# An antibody interface with bacterial ribosomal protein bL28

The target is bL28, a protein of the bacterial large ribosomal subunit: MSKCEITGKGPVVKNLVSHSNIKTKTTAQPNVQKKRIFSRSLNAMVRLNIATSALRDMEHVGGFDAYILGTNDATLSKRAMAVKMRIKKKISSKK

The starting binder is an antibody Fv: VH: QVQLVQSGAEVKKPGSSVKVSCKASGGSLDGLVIHWVRQAPGQGLEYLGYILMEYGYANYNEKFKGRVTITADKSTSTAYMELSSLRSEDTAVYYCARSILYDPSQAFKYWGQGTMVTVSS VL: DVVMTQSPLSLPVTLGQPASISCRSSQSLVDDDGDNYLYWFQQRPGQSPRRLIYKASNRSSGVPDRFSGSGSGTDFTLKISRVEAEDVGVYYCMQDFSYPPTFGQGTKLEIK

A model of the two together, with the target as the first chain:
């Protein structure tokens, strides 16, 4: 089960119409893909499962670092949180 | 209430640097972005870069990368923009503007009063 | 960088008449959700810019309803249904779809 490591979006509970035999009201699943994403602060690629909507949001802010720094910690996967902490440490050590 | 107050006007010689401040009051640091935009006399608006205040993370318009430095002092909620190697073409009013990163209704909603920087020999 | 082109650059308008300002971008500003990252600002003489419209069509709080924004993709319009004396100033469009944000050249609105 794929879910976005930054936004936490993934498969949602589907509404079932029990007598109609179909999931006519299936919510659209986010398009989540495994991507290598460049972090300017780390000068390195990081690998995350990420929704296409999150990739678009990175474009608005000019990159991954600003985007993940502005994301609510509660929605991050353990791997994404570790990446965010690496970025925060790198930024603070540059003074 | 949200307010952005900038430092006073500056007169500089070519080759020097200027540092303009922008104090943001009336909000939290959560998602707080301070943008810097300039306007030469009689000209349009030109984007310089921003800082994400909580983390001190700055991002620059590549046109100015190498000459502009944006920093923050979280304890005073103040952003700073420093432009080095000044030229007469850098004569402009420098504005700060405020966004909240995760709230599009707040994008560029509040602006400082502007700081005139004059570069003349 | 995304190029923003405004027309007209000078707009003399009779008081009480409508005004229309066009803004065109060199690439699409609409995302998969249908949001257009296009903003309109007003700058009165001697003042800081004031945001009028965000995301192409959303009026900022405190902006009169005679101002409206429309358009999608690459073509956008700011309309003033009935120009008042206080509307004198320069109007700018801005895109925030692809970093860095970029502005149109400005349209100077004057009462003739």
């Amino acid at each position: 089960m794929s879910k976005c490591e930054i936004t936490g979006k993934g498969p949602v509970v589907k509404n079932l119409v029990s007598h109609s035999n179909i999931k006519t009201k299936t919510t659209a699943q986010p398009n989540v893909q495994k991507k290598r994403i460049f972090s300017r602060s780390l000068n390195a690629m990081v690998r995350l499962n990420i929704a296409t909507s999150a990739l678009r949001d990175m474009e608005h802010v000019g990159g991954f670092d600003a985007y993940i720094l502005g994301t609510n910690d509660a929605t991050l996967s353990k791997r994404a949180m570790a990446v965010k902490m690496r970025i925060k440490k790198k930024i603070s050590s540059k003074k | 209430q949200v307010q952005l107050v900038q430092s006073g006007a500056e007169v500089k010689k070519p080759g020097s640097s200027v540092k303009v401040s922008c104090k943001a009051s009336g909000g939290s640091l959560d998602g707080l972005v301070i943008h810097w935009v300039r306007q030469a006399p009689g000209q349009g608006l030109e984007y310089l870069g921003y800082i994400l205040m909580e983390y001190g993370y700055a991002n620059y318009n590549e046109k100015f990368k190498g000459r502009v430095t944006i920093t923050a002092d979280k304890s005073t909620s103040t952003a700073y923009m420093e432009l080095s190697s000044l030229r007469s073409e850098d004569t402009a009013v420098y504005y700060c503007a405020r966004s909240i990163l995760y709230d599009p209704s707040q994008a560029f909603k509040y602006w400082g009063q502007g700081t005139m920087v004059t570069v003349s020999s | 960088d995304v190029v923003m082109t405004q027309s007209p650059l000078s707009l003399p308008v009779t008081l009480g008449q409508p005004a229309s300002i066009s803004c065109r971008s060199s690439q699409s500003l609409v995302d998969d959700d249908g949001d257009n990252y296009l903003y309109w600002f007003q700058q009165r003489p001697g003042q800081s810019p004031r945001r009028l419209i965000y995301k192409a069509s959303n009026r900022s709080s405190g902006v009169p309803d005679r101002f409206s924004g429309s358009g999608s993709g690459t073509d956008f319009t700011l309309k003033i249904s009935r120009v008042e004396a206080e509307d004198v100033g320069v109007y700018y469009c801005m895109q925030d779809f692809s970093y860095p944000p970029t502005f149109g050249q400005g349209t100077k609105l004057e009462i003739k």

HC and LC denote the antibody's heavy and light chains, and numbering is sequential along each chain instead of following an antibody scheme. All structures and effects described here come from computation, and none has been measured.

The site is largely helical. One stretch of the target runs from S53 to V61 and presents R56, E59 and H60, mainly to the LC. Beyond a loop containing G62, a second stretch, from D65 to G70, faces the HC, as do target R40, K88 and I91. Each variant is compared with the working design, the best design up to that point, which is initially the starting Fv.

## CDR-H2 and CDR-H1 along the target helix

The first variant replaces Y with R at HC position 57, and predicted binding is weaker. The tyrosine, in CDR-H2, hydrogen bonds to target R40 and lies against target D65, A66, L69 and I91. With arginine, the complex cannot be modelled reliably, so its contacts are unknown. A flexible, positively charged side chain is plausibly a poor match for a partly hydrophobic patch beside another arginine.

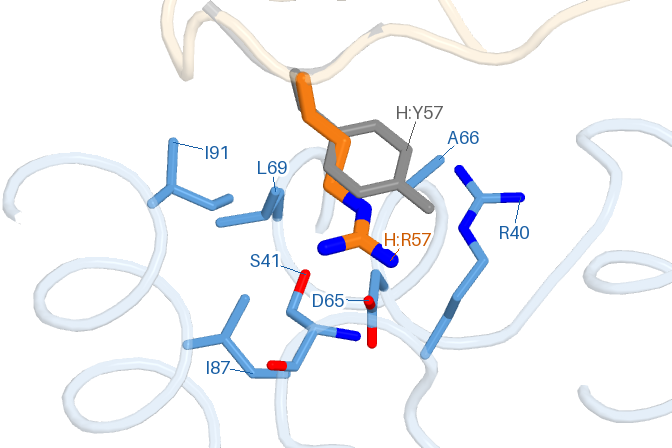
Y to R at HC position 57, overlaid on the working design's pose, with the old side chain gray, the new one orange and target residues including R40, D65 and L69 blue. The close-ups each come from a single predicted structure, whose polar contacts are dashed; the text follows the consensus of the predictions, so the two can differ.

Y to M at HC position 57 also brings a predicted loss. No dependable binding geometry emerges to compare with that of the tyrosine. Methionine is hydrophobic and uncharged but has neither a flat ring nor a hydroxyl, which suggests that hydrophobicity alone is not enough here.

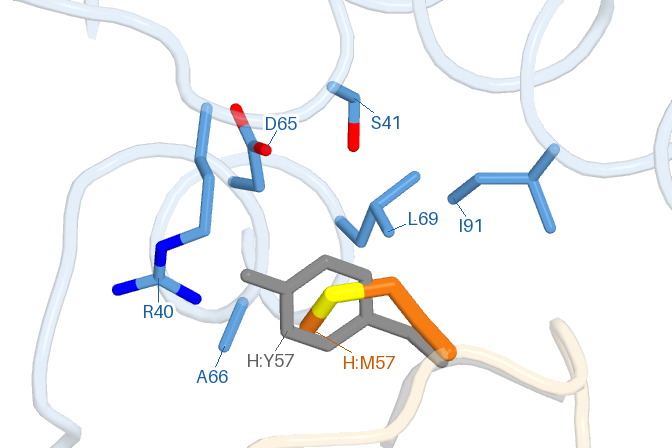
Y to M at HC position 57, with target R40, A66, L69 and I91.

With G to N at HC position 31, predicted binding is much stronger. The glycine in CDR-H1 makes no consistent contact, whereas the asparagine rests against target G70 and hydrogen bonds to its backbone. HC L101 gives up its own contact with that residue. A target glycine leaves its main chain accessible, and a short amide probably suits it by adding a polar bond without much bulk. This variant becomes the working design.

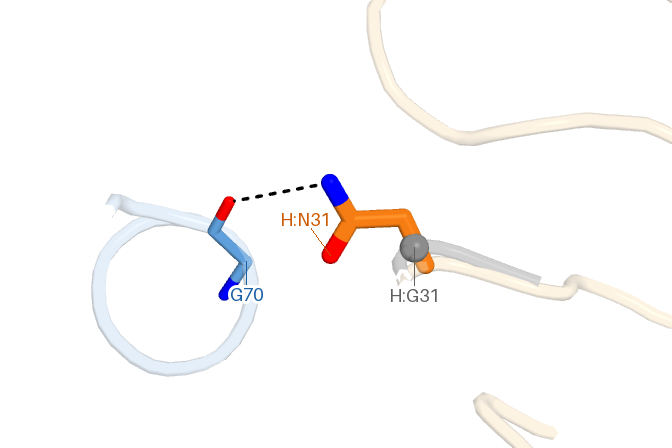
G to N at HC position 31, beside target G70.

## CDR-H2 and the light-chain loops

Y to H at LC position 99 is expected to give a weaker binder. Both residues, in CDR-L3, make a main-chain hydrogen bond with the backbone of target E59 and sit against target V61 and G62. Elsewhere, HC Y55 gains a hydrogen bond to the backbone of target L69, while HC Y57 loses its packing against target R40. The smaller, more polar ring may cover the surface less well, but the local contacts do not explain the loss.

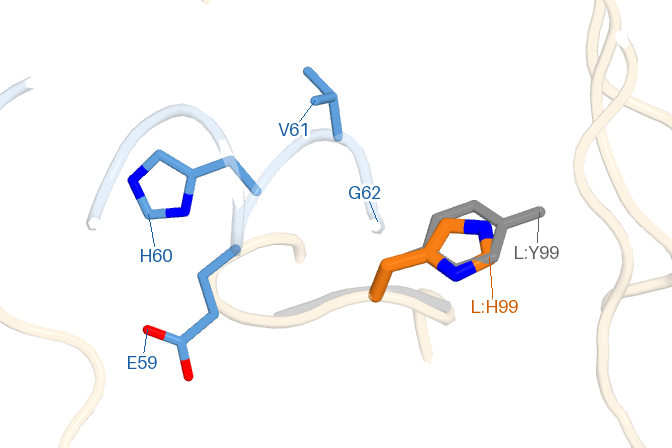
Y to H at LC position 99, with target E59, H60, V61 and G62.

The next variant combines Y to V at HC position 55, Y to V at HC position 57 and D to Q at LC position 31. The predicted loss is large. In the working design, HC Y55 lies against target L69 and K88, HC Y57 covers the patch between target R40 and I91, and LC D31 forms a salt bridge with target R56. The variant has no trustworthy placement. Valines have less reach than tyrosines and glutamine lacks the charge, but the loss cannot be assigned to any one replacement.

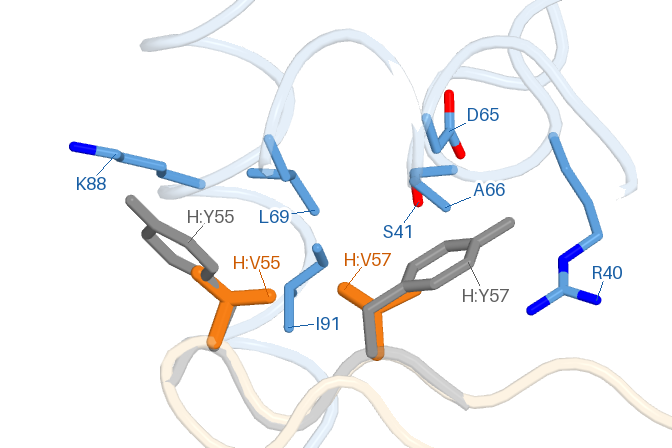
Y to V at HC positions 55 and 57, superimposed on the working design's pose, with target R40, L69, K88 and I91.

On its own, Y to A at HC position 57 makes predicted binding much weaker. A methyl group cannot span the surface that the tyrosine covers on target R40, D65, A66, L69 and I91. The variant's position on the target is uncertain, but lost packing is the likely cause.

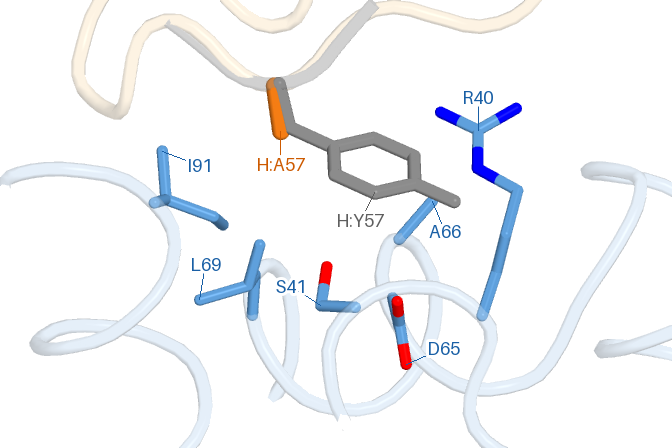
Y to A at HC position 57, set on the working design's pose near target R40, D65, A66 and L69.

Together, L to Q at HC position 52, D to Y at LC position 33 and F to Y at LC position 97 produce a large predicted loss. Beforehand, HC L52 contacts target L69, LC F97 leans on target R56, and LC D33 only grazes that arginine. No reliable complex is obtained afterwards. A polar amide may be unwelcome beside the target leucine, or the tyrosines may crowd their surroundings, and this variant cannot distinguish the possibilities.

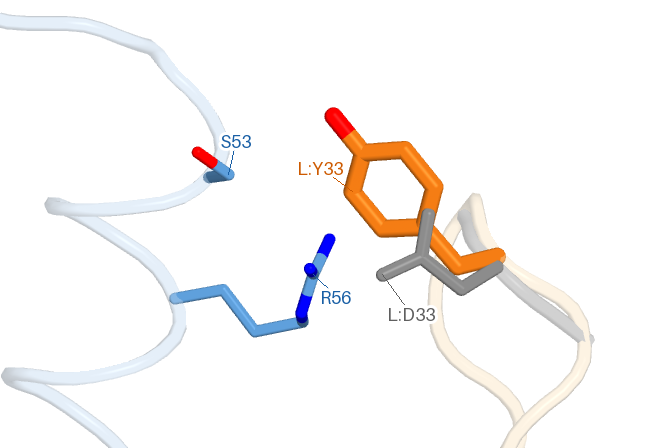
D to Y at LC position 33, overlaid on the working design's pose, with target S53 and R56.

Y to F at HC position 55 leaves predicted binding about the same. Phenylalanine keeps the contacts with target L69 and K88, although HC Y57 no longer packs against target R40. The hydroxyl at position 55 therefore appears dispensable when the ring remains. The working design keeps its tyrosine.

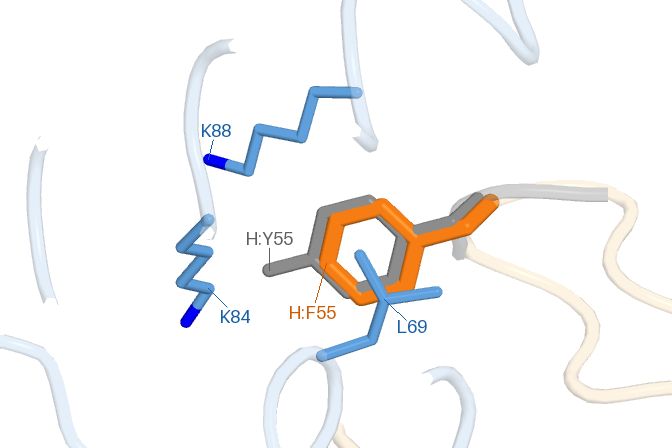
Y to F at HC position 55, with target L69, K84 and K88.

After N to D at HC position 59, the Fv is expected to be a much weaker binder. The asparagine hydrogen bonds to target R40 and to the backbone of target V61 and G62. Aspartate forms a salt bridge with R40 but loses the backbone bonds. An amide can both donate and accept hydrogen bonds, whereas a carboxylate only accepts them, so the new charge pair probably fails to make up for the missing donor.

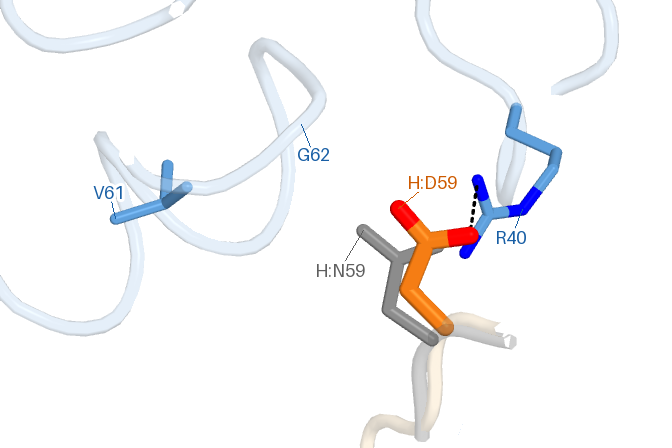
N to D at HC position 59, with target R40, V61 and G62.

A large predicted loss follows Y to K at HC position 50. The tyrosine hydrogen bonds to the backbone of target V61 and touches target A66, while the lysine variant cannot be placed with confidence. Lysine can also donate a hydrogen bond, but it lacks a rigid ring, and its charge may be costly to bury.

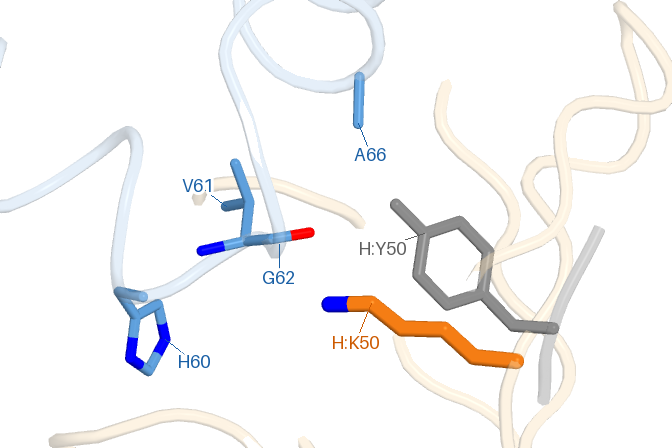
Y to K at HC position 50, with target H60, V61, G62 and A66.

For L to Y at HC position 52, predicted binding is much weaker. The leucine makes a simple hydrophobic contact with target L69, and the arrangement with tyrosine is unresolved. One reasonable inference is that the space beside the target helix is too small for a long aromatic side chain.

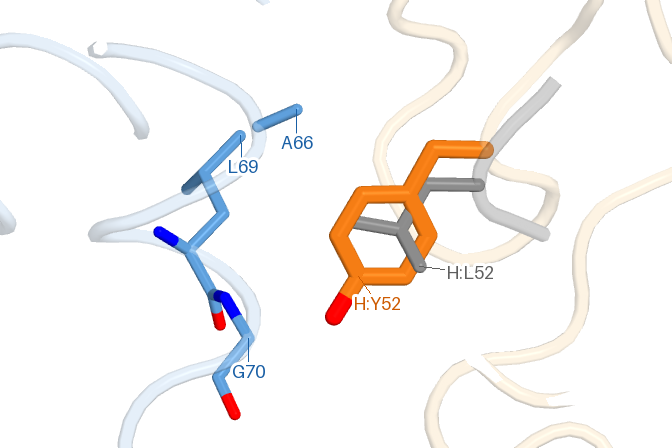
L to Y at HC position 52, with target A66, L69 and G70.

F to E at LC position 97 gives a large predicted loss. Since the phenylalanine lies against target R56 in the working design, a glutamate could in principle form a salt bridge, but no credible model of the complex supports one. The broad nonpolar face of the ring seems more useful here than a complementary charge.

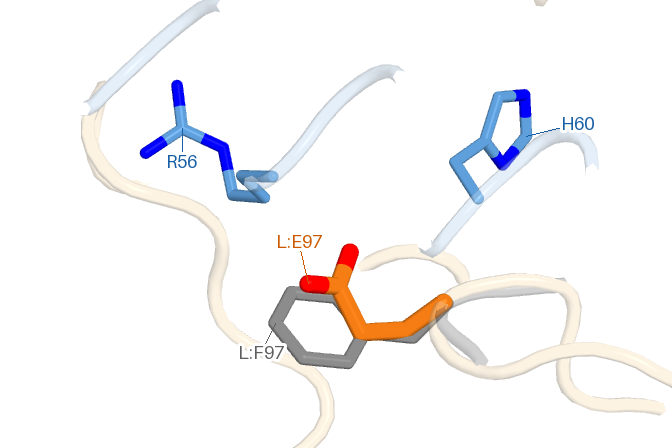
F to E at LC position 97, superimposed on the working design's pose, with target R56 and H60.

Y to R at HC position 57 recurs, now alongside HC N31, and predicted binding is much weaker. The ring that covers target R40, D65, A66, L69 and I91 is removed, and again the binding mode is undefined. The asparagine in CDR-H1 apparently cannot compensate, and the larger drop may simply reflect comparison with a better working design.

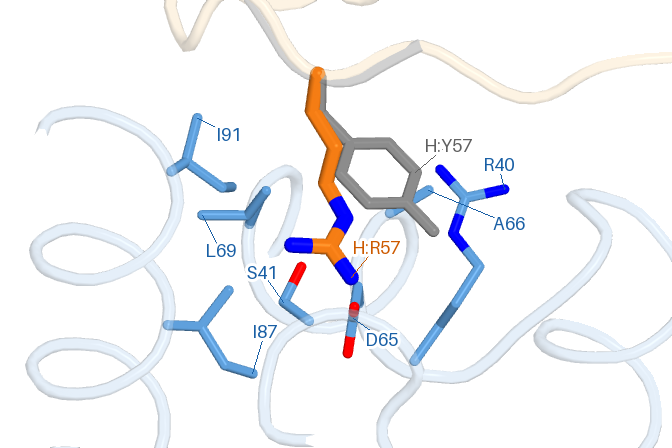
Y to R at HC position 57, set on the working design's pose among target R40, D65, L69 and I91.

## CDR-H3 and the surrounding loops

Y to F at HC position 102 yields a predicted gain. The tyrosine, in CDR-H3, contacts target V61, Y67 and G70 and hydrogen bonds to the backbone of Y67. Phenylalanine retains only the packing against Y67 and G70, while LC F97 gains a contact with target H60. Dropping the hydroxyl may lower the cost of shedding water or let the loops settle differently, though the contacts give no clear explanation. HC F102 is carried into the working design.

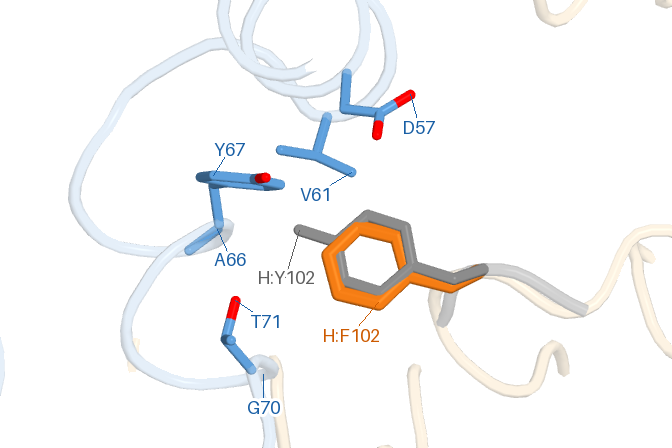
Y to F at HC position 102, with target V61, Y67 and G70.

With F to N at LC position 97, predicted binding is weaker. Both residues lie against target H60 and hydrogen bond to it through their own main chain, a bond that needs no particular side chain. The unchanged contacts do not account for the loss, but a small amide presumably offers the histidine less surface than an aromatic ring does.

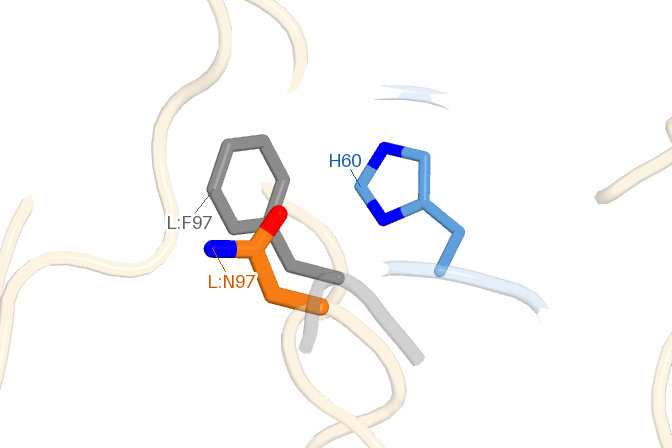
F to N at LC position 97, beside target H60.

L to I at HC position 52 makes no appreciable difference to predicted binding. The contact moves from target L69 to target A66, on the same face of the helix. Set beside the tyrosine result, this suggests that the position accepts aliphatic side chains of about leucine's size. The working design retains leucine.

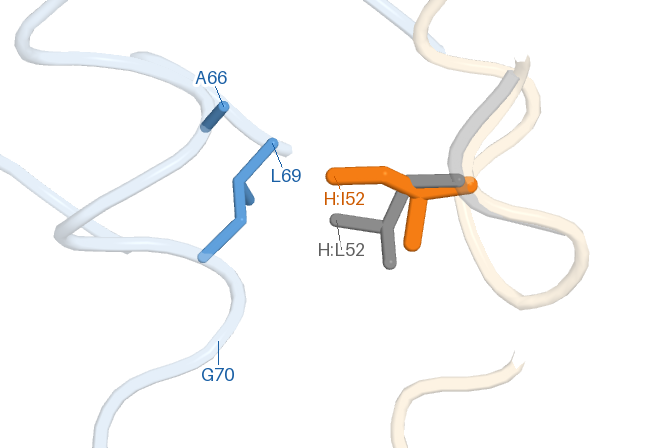
L to I at HC position 52, with target A66, L69 and G70.

## CDR-L1 and CDR-H3 on the two helical stretches

D to P at LC position 32 is likewise neutral for predicted binding. The aspartate's salt bridge with target R56 gives way to simple packing of proline against that residue. Salt bridges open to water often contribute little net energy, which may be the case here. The replacement is not carried forward.

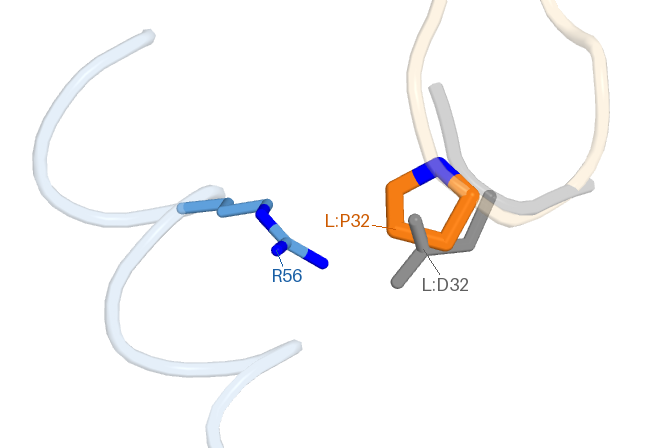
D to P at LC position 32, beside target R56.

A variant with F to Y at HC position 102, D to H at LC position 32 and Y to R at LC position 37 is expected to be a stronger binder. HC Y102 restores the hydrogen bond to the backbone of target Y67 and keeps the packing against Y67 and G70. In place of the salt bridge, LC H32 lies against target S53 and R56 and hydrogen bonds to target D57. LC R37 contacts target H60, as the tyrosine does before it. Elsewhere, HC Y50 gains packing against target V61, and LC D31 gains a hydrogen bond to target H60 while coming close to the like charge of target D57.

Because phenylalanine is favored when HC position 102 is varied alone, the gain plausibly arises from the LC pair or from the combination, but neither LC replacement is tested separately. All three are carried forward.

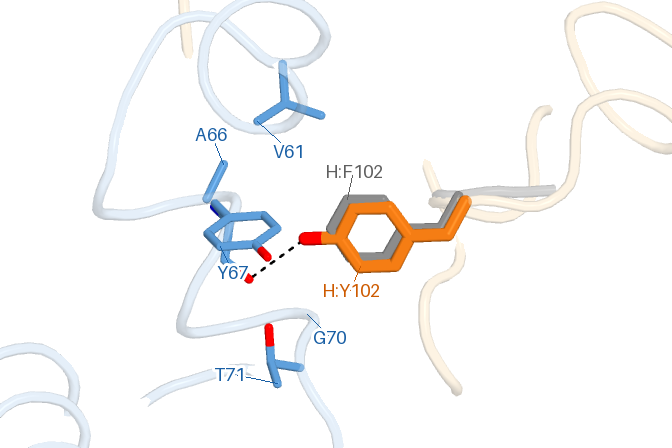
F to Y at HC position 102, with target V61, A66, Y67 and G70.

## The interface as a whole

This working design is the best of the series: VH: QVQLVQSGAEVKKPGSSVKVSCKASGGSLDNLVIHWVRQAPGQGLEYLGYILMEYGYANYNEKFKGRVTITADKSTSTAYMELSSLRSEDTAVYYCARSILYDPSQAFKYWGQGTMVTVSS VL: DVVMTQSPLSLPVTLGQPASISCRSSQSLVDHDGDNRLYWFQQRPGQSPRRLIYKASNRSSGVPDRFSGSGSGTDFTLKISRVEAEDVGVYYCMQDFSYPPTFGQGTKLEIK

It differs from the start by G to N at HC position 31, D to H at LC position 32 and Y to R at LC position 37, with HC position 102 back at its original tyrosine. Its interface is modelled with confidence, and its predicted binding is much stronger than that of the starting Fv.

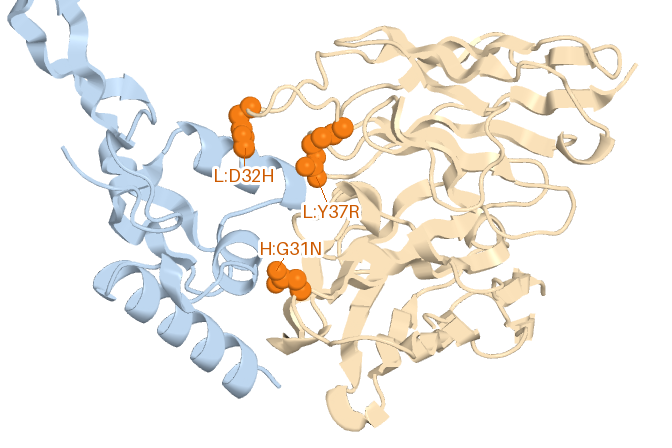
The whole final complex, with the target pale blue, the binder pale orange and the side chains that differ from the start shown as orange spheres.

The predictions favor a binder that covers the surface around target A66 and L69 while hydrogen bonding to the nearby main chain. CDR-H2 carries much of this interface, with tyrosines at HC positions 50 and 57, leucine or isoleucine at position 52, and tyrosine or phenylalanine at position 55. Asparagine is favored at HC position 59, for the backbone of target V61 and G62, and at HC position 31, for that of target G70. HC position 102 accommodates either phenylalanine or tyrosine, with phenylalanine ahead in the only direct comparison.

On the LC, the predictions prefer F97 and Y99 along the stretch from target R56 to G62. CDR-L1 appears more adaptable, and its H32 and R37 are supported only as part of a combination. The replacements to avoid are those that remove the ring at HC position 50 or 57 or LC position 97, put histidine at LC position 99, or bring a bulky aromatic to HC position 52. Acidic residues at HC position 59 and LC position 97 are also disfavored: although a target arginine lies beside each, predicted binding is much stronger with the neutral amide and the aromatic ring.